The target is a TfoX N-terminal domain-containing protein from Bacillaceae.

Target sequence: MEGTIERFESLRTELINHYEATKGSIFGHKGLKVQGKVFVFYNEPNIVVKLKSDDVVRALKLNGAKNFDPMGGKPMREWVEIPYGDHQQWFEYSLKGMAYVKSLLKK

Starting nanobody, numbered sequentially along the chain: QVQLQESGGGLVQAGGSLRLSCTASGRTSSINMMGWFRQAPGKEREFVATVELDVGYTDYADSVKGRFTISRDNAKNTVYLQMNSLKPEDTAVYYCAARALRDIVLRKFEIYWGQGTQVTVSS

Here is the predicted structure of the unmutated complex.
């Protein structure tokens, strides 16, 4: 309705205020970082989240979800677009993405 | 408007190396990704490698992982493709591509392409 962007901004505010997220961008899109790395961004009217492989499989079962393909020709295997129709899942998947990206920064 | 100029192609023996360069000009501040695609005779153009220009995220086709490395020099608006352990199957015209924001209000992105540079790998 109003506010696919509004719902993303609400998610962003929650993750910044109550979790470790900060503002960021990637692929020319506004998003959120954890420890300097982007884990979620907004691609109107969807979010796009970086997920580990088993979470990718689960997320792709959501209606309308697909891998992000910014250049055409190779969908990005770890980046899943989750449409507004699944917006109730956005927070959960954003937390999964944040945890995954944090795990990649550890040795 | 974004213009791309590739260089560095040529003839090389199998097992050899080449480094491709692609320099962007025009509205370069609007570019958010650059990459390489290739097209062999009789085949469709295929993805090779990309780099996201703000954070540095990279991605590669499975067929080139471990052999090819994409890198960037943002000060020169240039991306490089280091191609090692070349095989005859890598023979193709290599095209530079750039993804740029064309319309900030509509959030529309476009892909711009170079003219291509020939890479030939002999056995």
């Amino acid at each position: 309705m109003e506010g696919t962007i509004e719902r993303f901004e609400s998610l962003r505010t929650e993750l910044i205020n109550h979790y470790e997220a900060t503002k960021g961008s990637i692929f020319g899109h506004k998003g959120l970082k954890v420890q300097g790395k982007v884990f979620v961004f907004y691609n109107e009217p969807n979010i796009v989240v970086k997920l580990k492989s088993d979470d990718v499989v689960r997320a792709l079962k959501l209606n309308g979800a697909k891998n992000f393909d910014p250049m055409g020709g190779k969908p990005m295997r770890e980046w899943v677009e989750i449409p507004y129709g699944d917006h109730q899942q956005w927070f959960e998947y954003s937390l999964k993405g944040m945890a995954y990206v944090k795990s990649l920064l550890k040795k | 408007q974004v213009q791309l100029q590739e260089s560095g192609g040529g003839l090389v023996q199998a097992g050899g190396s080449l480094r491709l360069s692609c320099t962007a000009s025009g509205r370069t501040s609007s570019i958010n990704m650059m990459g390489w695609f290739r097209q062999a005779p009789g085949k469709e153009r295929e993805f090779v490698a990309t780099v996201e220009l703000d954070v540095g995220y990279t991605d590669y086709a499975d067929s080139v992982k471990g052999r090819f490395t994409i890198s960037r020099d943002n000060a020169k608006n240039t991306v490089y493709l280091q191609m090692n352990s070349l095989k005859p199957e890598d023979t193709a015209v290599y095209y530079c591509a750039a993804r740029a924001l064309r319309d900030i209000v509509l959030r529309k992105f476009e892909i711009y392409w170079g003219q291509g540079t020939q890479v030939t790998v002999s056995s």

All structures and binding effects here are computed estimates that await confirmation by experiment.

The first trial makes I111V in the starting design, our initial template. Binder residue I111, in CDR3, rests against target M71. Predicted binding stays about where it was. Valine still reaches M71, so the extra carbon of isoleucine seems dispensable. The template keeps I111.

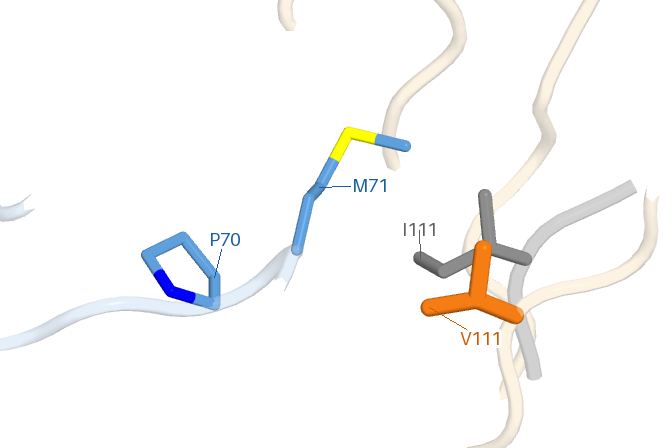
I111V beside target P70 and M71, with the old side chain gray, the new one orange and target residues blue. Here and below, any dashes link polar atoms that lie close in one sampled model; only those that persist from model to model count as bonds in the text.

Next comes R99Y, also in CDR3. The arginine lies against target P70 and M71 and hydrogen-bonds to H29 and the backbone of F27 and P70. In the model, R99Y appears to impair binding severely, and no reliable bound arrangement emerges. A rigid ring with one hydroxyl probably cannot replace arginine's several hydrogen-bond donors.

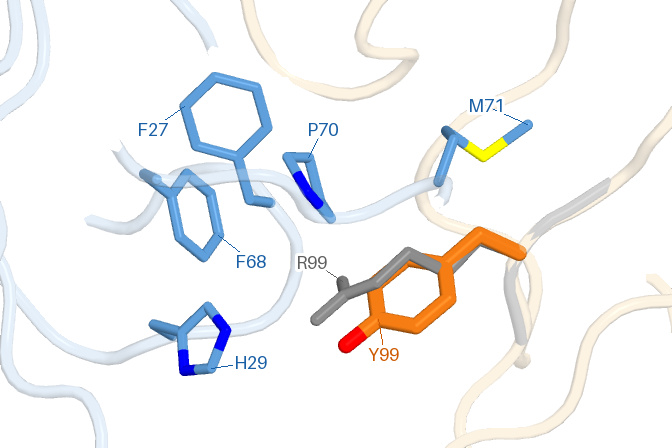
R99Y laid onto the template's pose, near target F27, H29, P70 and M71.

G35R changes a CDR1 glycine that only grazes target M71. Carrying G35R, the binder is predicted to form a far weaker interaction than the template does. Its position on the target becomes uncertain, perhaps because there is no room for a long, charged side chain beside M71.

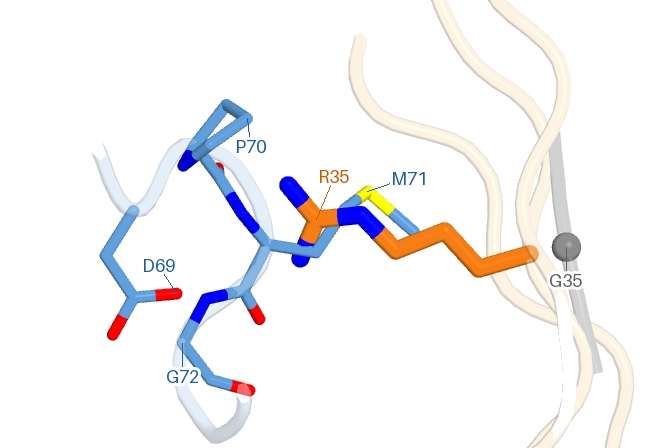
G35R laid onto the template's pose, near target D69, P70, M71 and G72.

In CDR2, Y57R replaces a tyrosine that leans on target F27 and M76. The variant's computed affinity is much lower than the template's, and the model cannot place it with confidence. Those two nonpolar neighbours likely suit an aromatic ring better than a charged group.

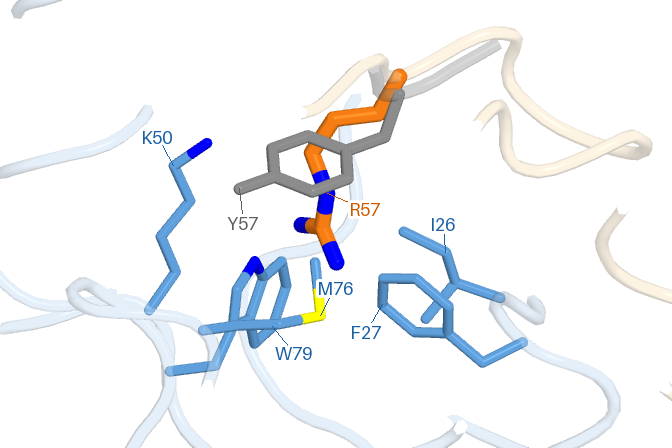
Y57R laid onto the template's pose, among target I26, F27, K50, M76 and W79.

E52D shortens a CDR2 glutamate that touches target I26 and F27 and hydrogen-bonds to the F27 backbone. Per the model, E52D probably boosts affinity, and it enters the template. Aspartate keeps both interactions with F27 but leaves I26. Binder D54 now meets I26 and hydrogen-bonds to the backbone of target G28, while binder F109 loses its contact with G28. The shorter acid may let CDR2 settle closer to the target.

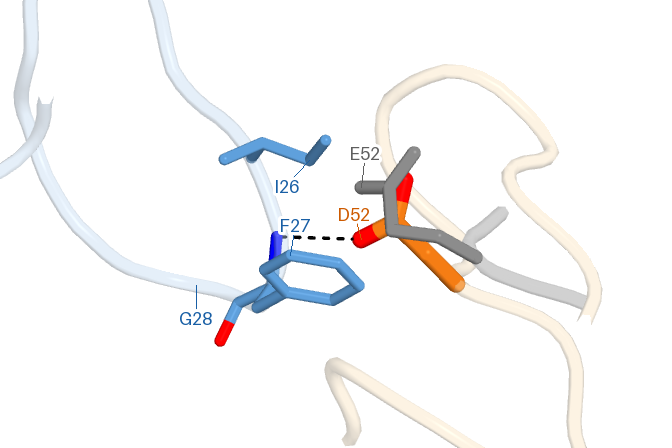
E52D beside target I26, F27 and G28.

D54N removes the charge from that CDR2 aspartate next to target I26 and G28. With this mutation, the binder is expected to bind much less strongly. No dependable complex is predicted. Since asparagine is nearly the same size, the site may need the negative charge or both acceptor oxygens.

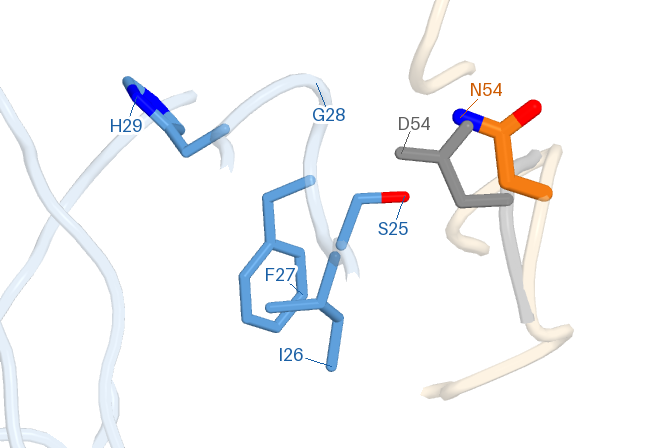
D54N laid onto the template's pose, along target S25 to H29.

Binder M33, in CDR1, nestles against target F27, P70 and M71. When it comes to M33N, predicted binding gets far worse, with no trustworthy placement on the target. A short, polar amide is presumably a poor partner for three hydrophobic side chains.

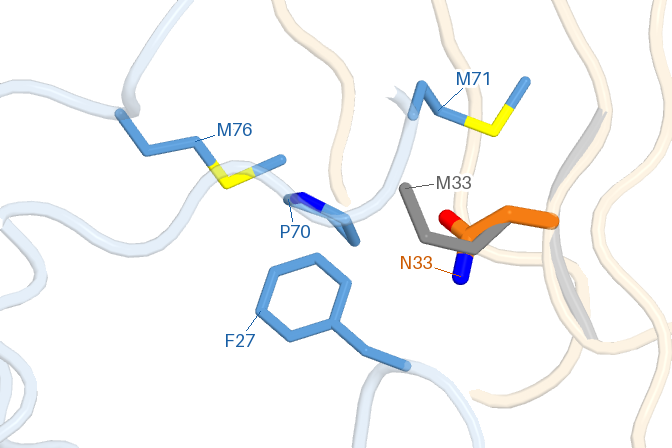
M33N laid onto the template's pose, near target F27, P70, M71 and M76.

I111P returns to the CDR3 isoleucine beside target M71. The mutation appears to impair modelled binding greatly, leaving the bound geometry unresolved. Because valine is tolerated here, smaller size alone is an unlikely cause. Proline restricts the backbone and lacks an amide hydrogen, so it may distort the loop.

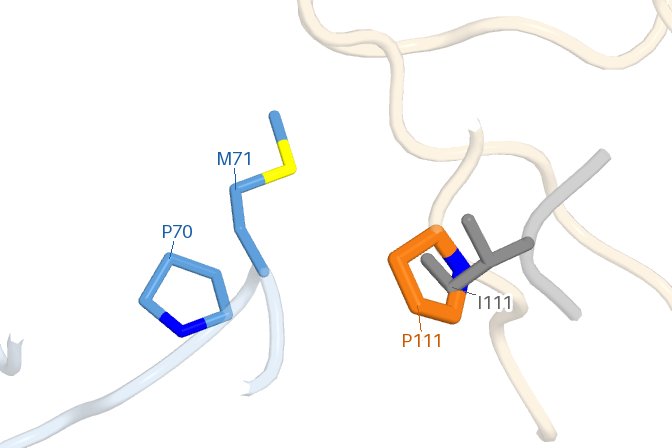
I111P beside target P70 and M71.

D59E lengthens a CDR2 aspartate that forms a salt bridge with target K74. Carrying D59E, the binder forms a predicted interaction that roughly matches the template's, so D59 stays. Glutamate trades the salt bridge for contact with target M76, and the backbone hydrogen bond between binder Y60 and K74 also disappears. Either the new contact compensates, or these links to K74 contribute little.

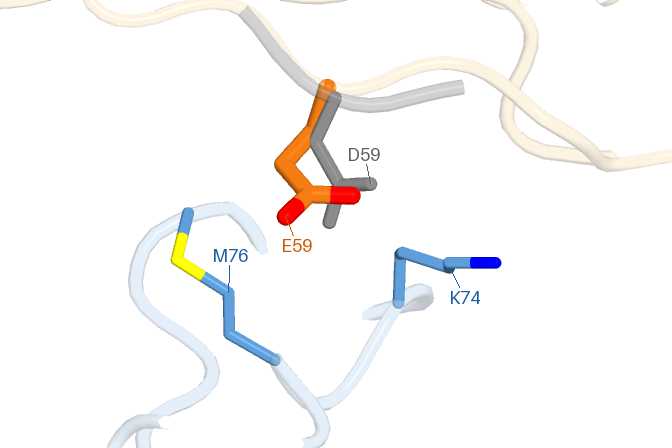
D59E beside target K74 and M76.

D54T puts threonine in place of the CDR2 aspartate that touches target I26 and bonds to the G28 backbone. This variant's predicted affinity falls far below the template's, and it finds no convincing binding position. Both threonine and asparagine can form hydrogen bonds, which strengthens the inference that the carboxylate itself matters.

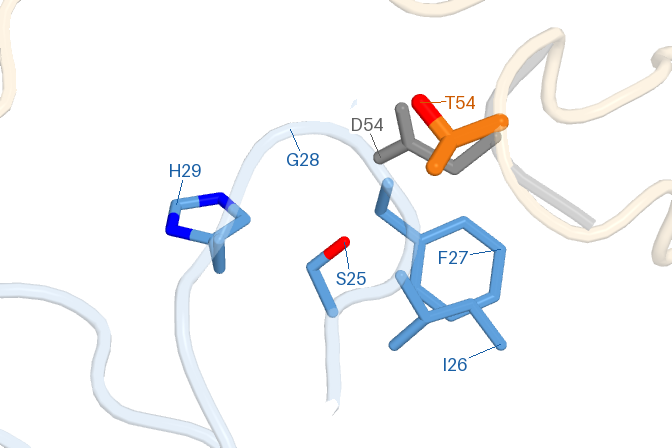
D54T laid onto the template's pose, along target S25 to H29.

V55D introduces an acid where a CDR2 valine rests on target I26. Per the model, V55D probably raises affinity, and it joins E52D in the template. Aspartate retains I26 and reaches target K37 and V38, making a salt bridge and a backbone hydrogen bond with K37, plus a hydrogen bond to the V38 backbone. Pairing with the lysine plausibly anchors CDR2.

The neighbours adjust too. Binder D54 gives up target I26 and G28 for a hydrogen bond to S25, while binder D52 and F109 regain target I26 and G28, respectively.

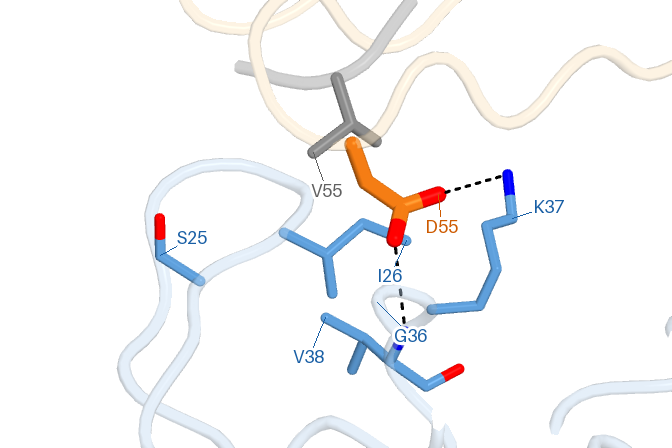
V55D among target S25, I26, G36, K37 and V38.

M33S places a small hydroxyl side chain where the CDR1 methionine meets target F27, P70 and M71. So edited, the binder is expected to bind far less strongly. The model offers no credible complex. Like asparagine, serine probably leaves this hydrophobic patch poorly covered.

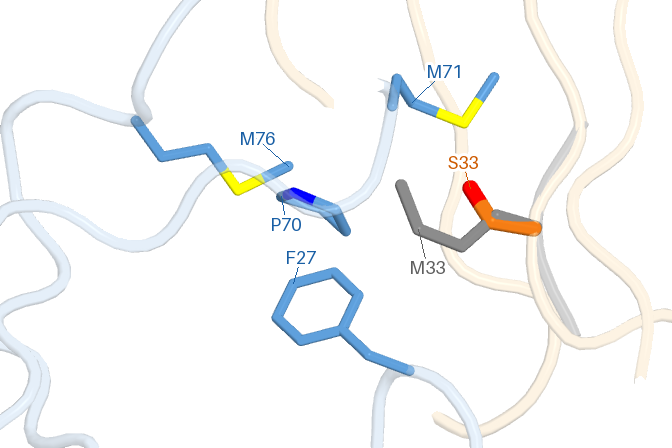
M33S laid onto the template's pose, near target F27, P70, M71 and M76.

Next door in CDR1, binder N32 lies against target F27 and G28. With N32L, predicted binding gets much worse. Leucine touches the same two residues, but binder D55 no longer packs against target K37, and binder F109 loses target G28. The nonpolar replacement may nudge the other loops, although these small shifts do not fully explain so large a drop.

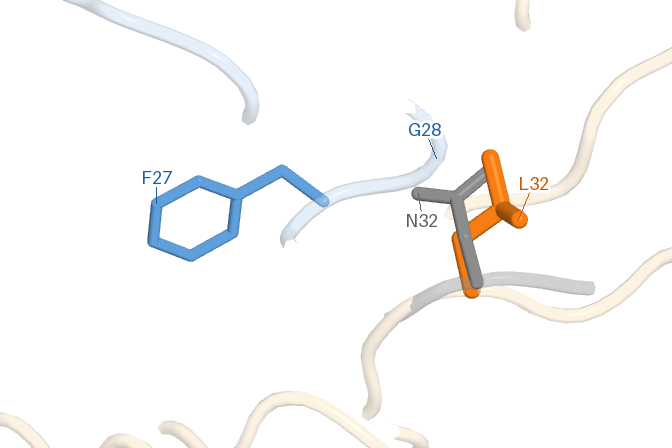
N32L beside target F27 and G28.

D55Y sets an aromatic ring in place of the CDR2 aspartate that engages target I26, K37 and V38. It appears to impair computed binding sharply. Tyrosine keeps I26 and hydrogen-bonds to the backbone of target S25, but the links to K37 and V38 vanish. Binder D52 loses its I26 contact and its bond to target F27, and binder D54 loses its bond to S25. New contacts from binder F37 and F47 to target G73, and from binder D59 to target K74, seemingly cannot make up for the disrupted network.

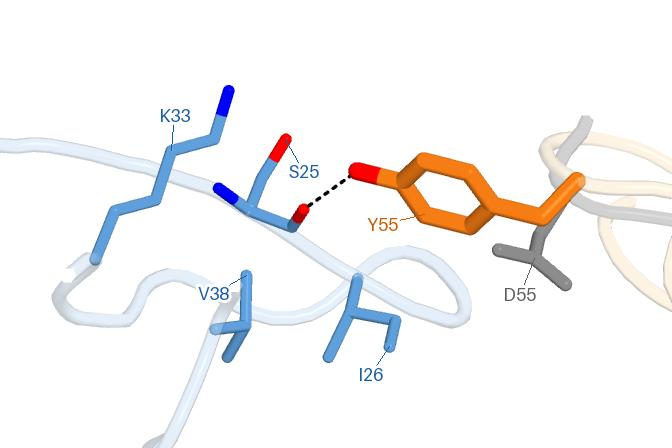
D55Y, with the old binder laid onto the new pose, near target S25, I26, K33 and V38.

G56R alters a CDR2 glycine that is only just within reach of target K37. Carrying G56R, the binder forms a weaker predicted interaction than the template. Arginine makes equally little contact, so the contacts do not explain the result. Repulsion from the lysine and loss of glycine's flexibility are both possibilities.

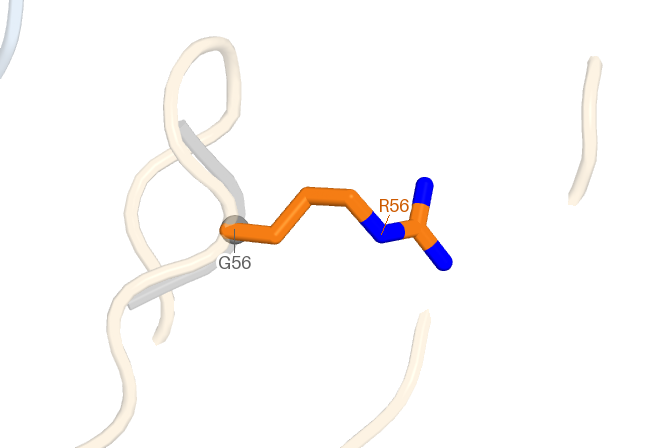
G56R, with no target residue close enough to be drawn.

D55F revisits the CDR2 aspartate held against target I26, K37 and V38. The variant's modelled affinity is far lower than the template's. Phenylalanine touches only target S25 and I26, and binder D52 and D54 lose the same interactions as with tyrosine, despite gains elsewhere at target G73 and K74. Valine and both rings all fare worse than aspartate, suggesting that this position rewards a compact acid over nonpolar bulk.

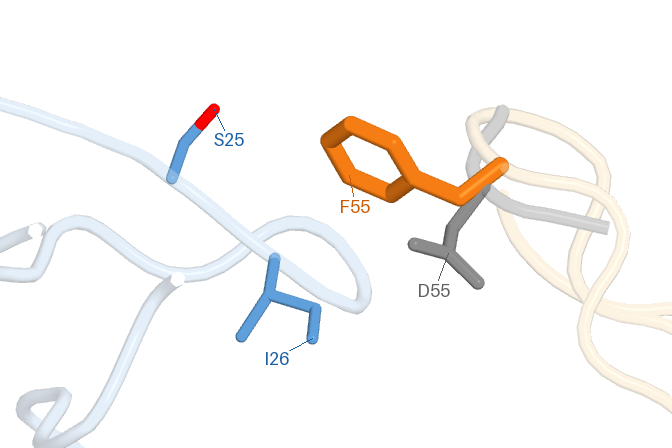
D55F, with the old binder laid onto the new pose, near target S25 and I26.

M33L swaps in leucine for the CDR1 methionine against target F27, P70 and M71. Per the model, M33L probably boosts affinity, and the template takes it up. Leucine touches the same three residues, so contacts alone do not account for the gain. Unlike asparagine and serine it is hydrophobic, and being less flexible than methionine, it may give up less freedom on binding.

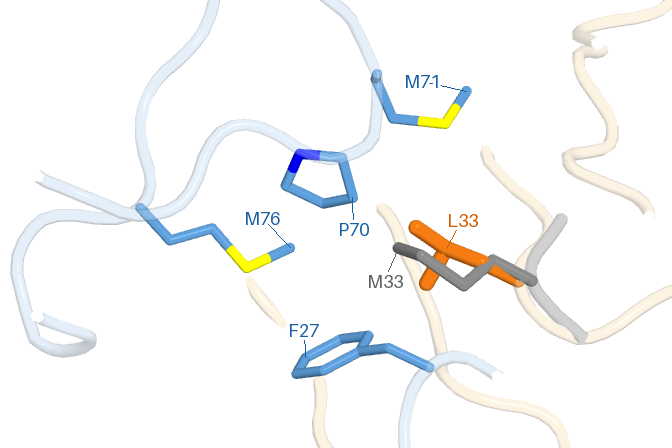
M33L beside target F27, P70, M71 and M76.

The best design overall is M33L/E52D/V55D. It is predicted to bind far better than the starting nanobody, and its interface is modelled with confidence.

Final sequence: QVQLQESGGGLVQAGGSLRLSCTASGRTSSINLMGWFRQAPGKEREFVATVDLDDGYTDYADSVKGRFTISRDNAKNTVYLQMNSLKPEDTAVYYCAARALRDIVLRKFEIYWGQGTQVTVSS

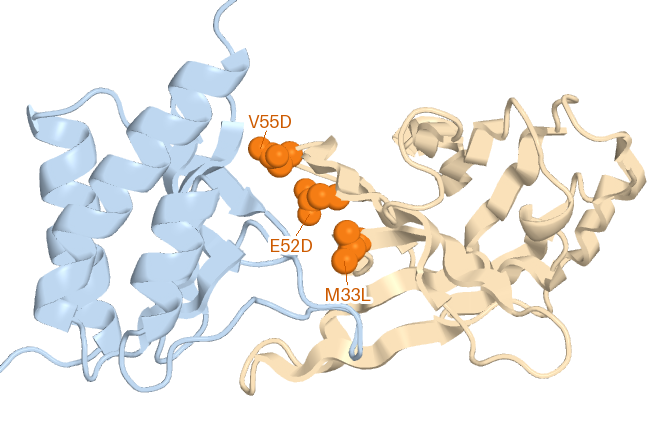
The whole final complex, with the target pale blue, the binder pale orange and the M33L/E52D/V55D side chains as orange spheres.

What does this target want from a binder? The predictions favor hydrophobic cover for the target's loop residues F27, P70, M71 and M76. On the binder, that means leucine at 33, tyrosine at 57, and isoleucine or valine at 111. They also favor keeping binder R99, which combines packing with hydrogen bonds to the target backbone, and binder N32 beside target F27 and G28.

In CDR2, the predictions favor three short acids: D52 bonding to the backbone of target F27, D54 bonding to target S25, and D55 engaging target K37 and V38. The binder's salt bridge from D59 to target K74 seems less important. The changes they argue against are small polar residues at 33, neutral substitutes at 54, aromatic rings at 55, tyrosine at 99, leucine at 32, proline at 111, and arginine at 35, 56 or 57.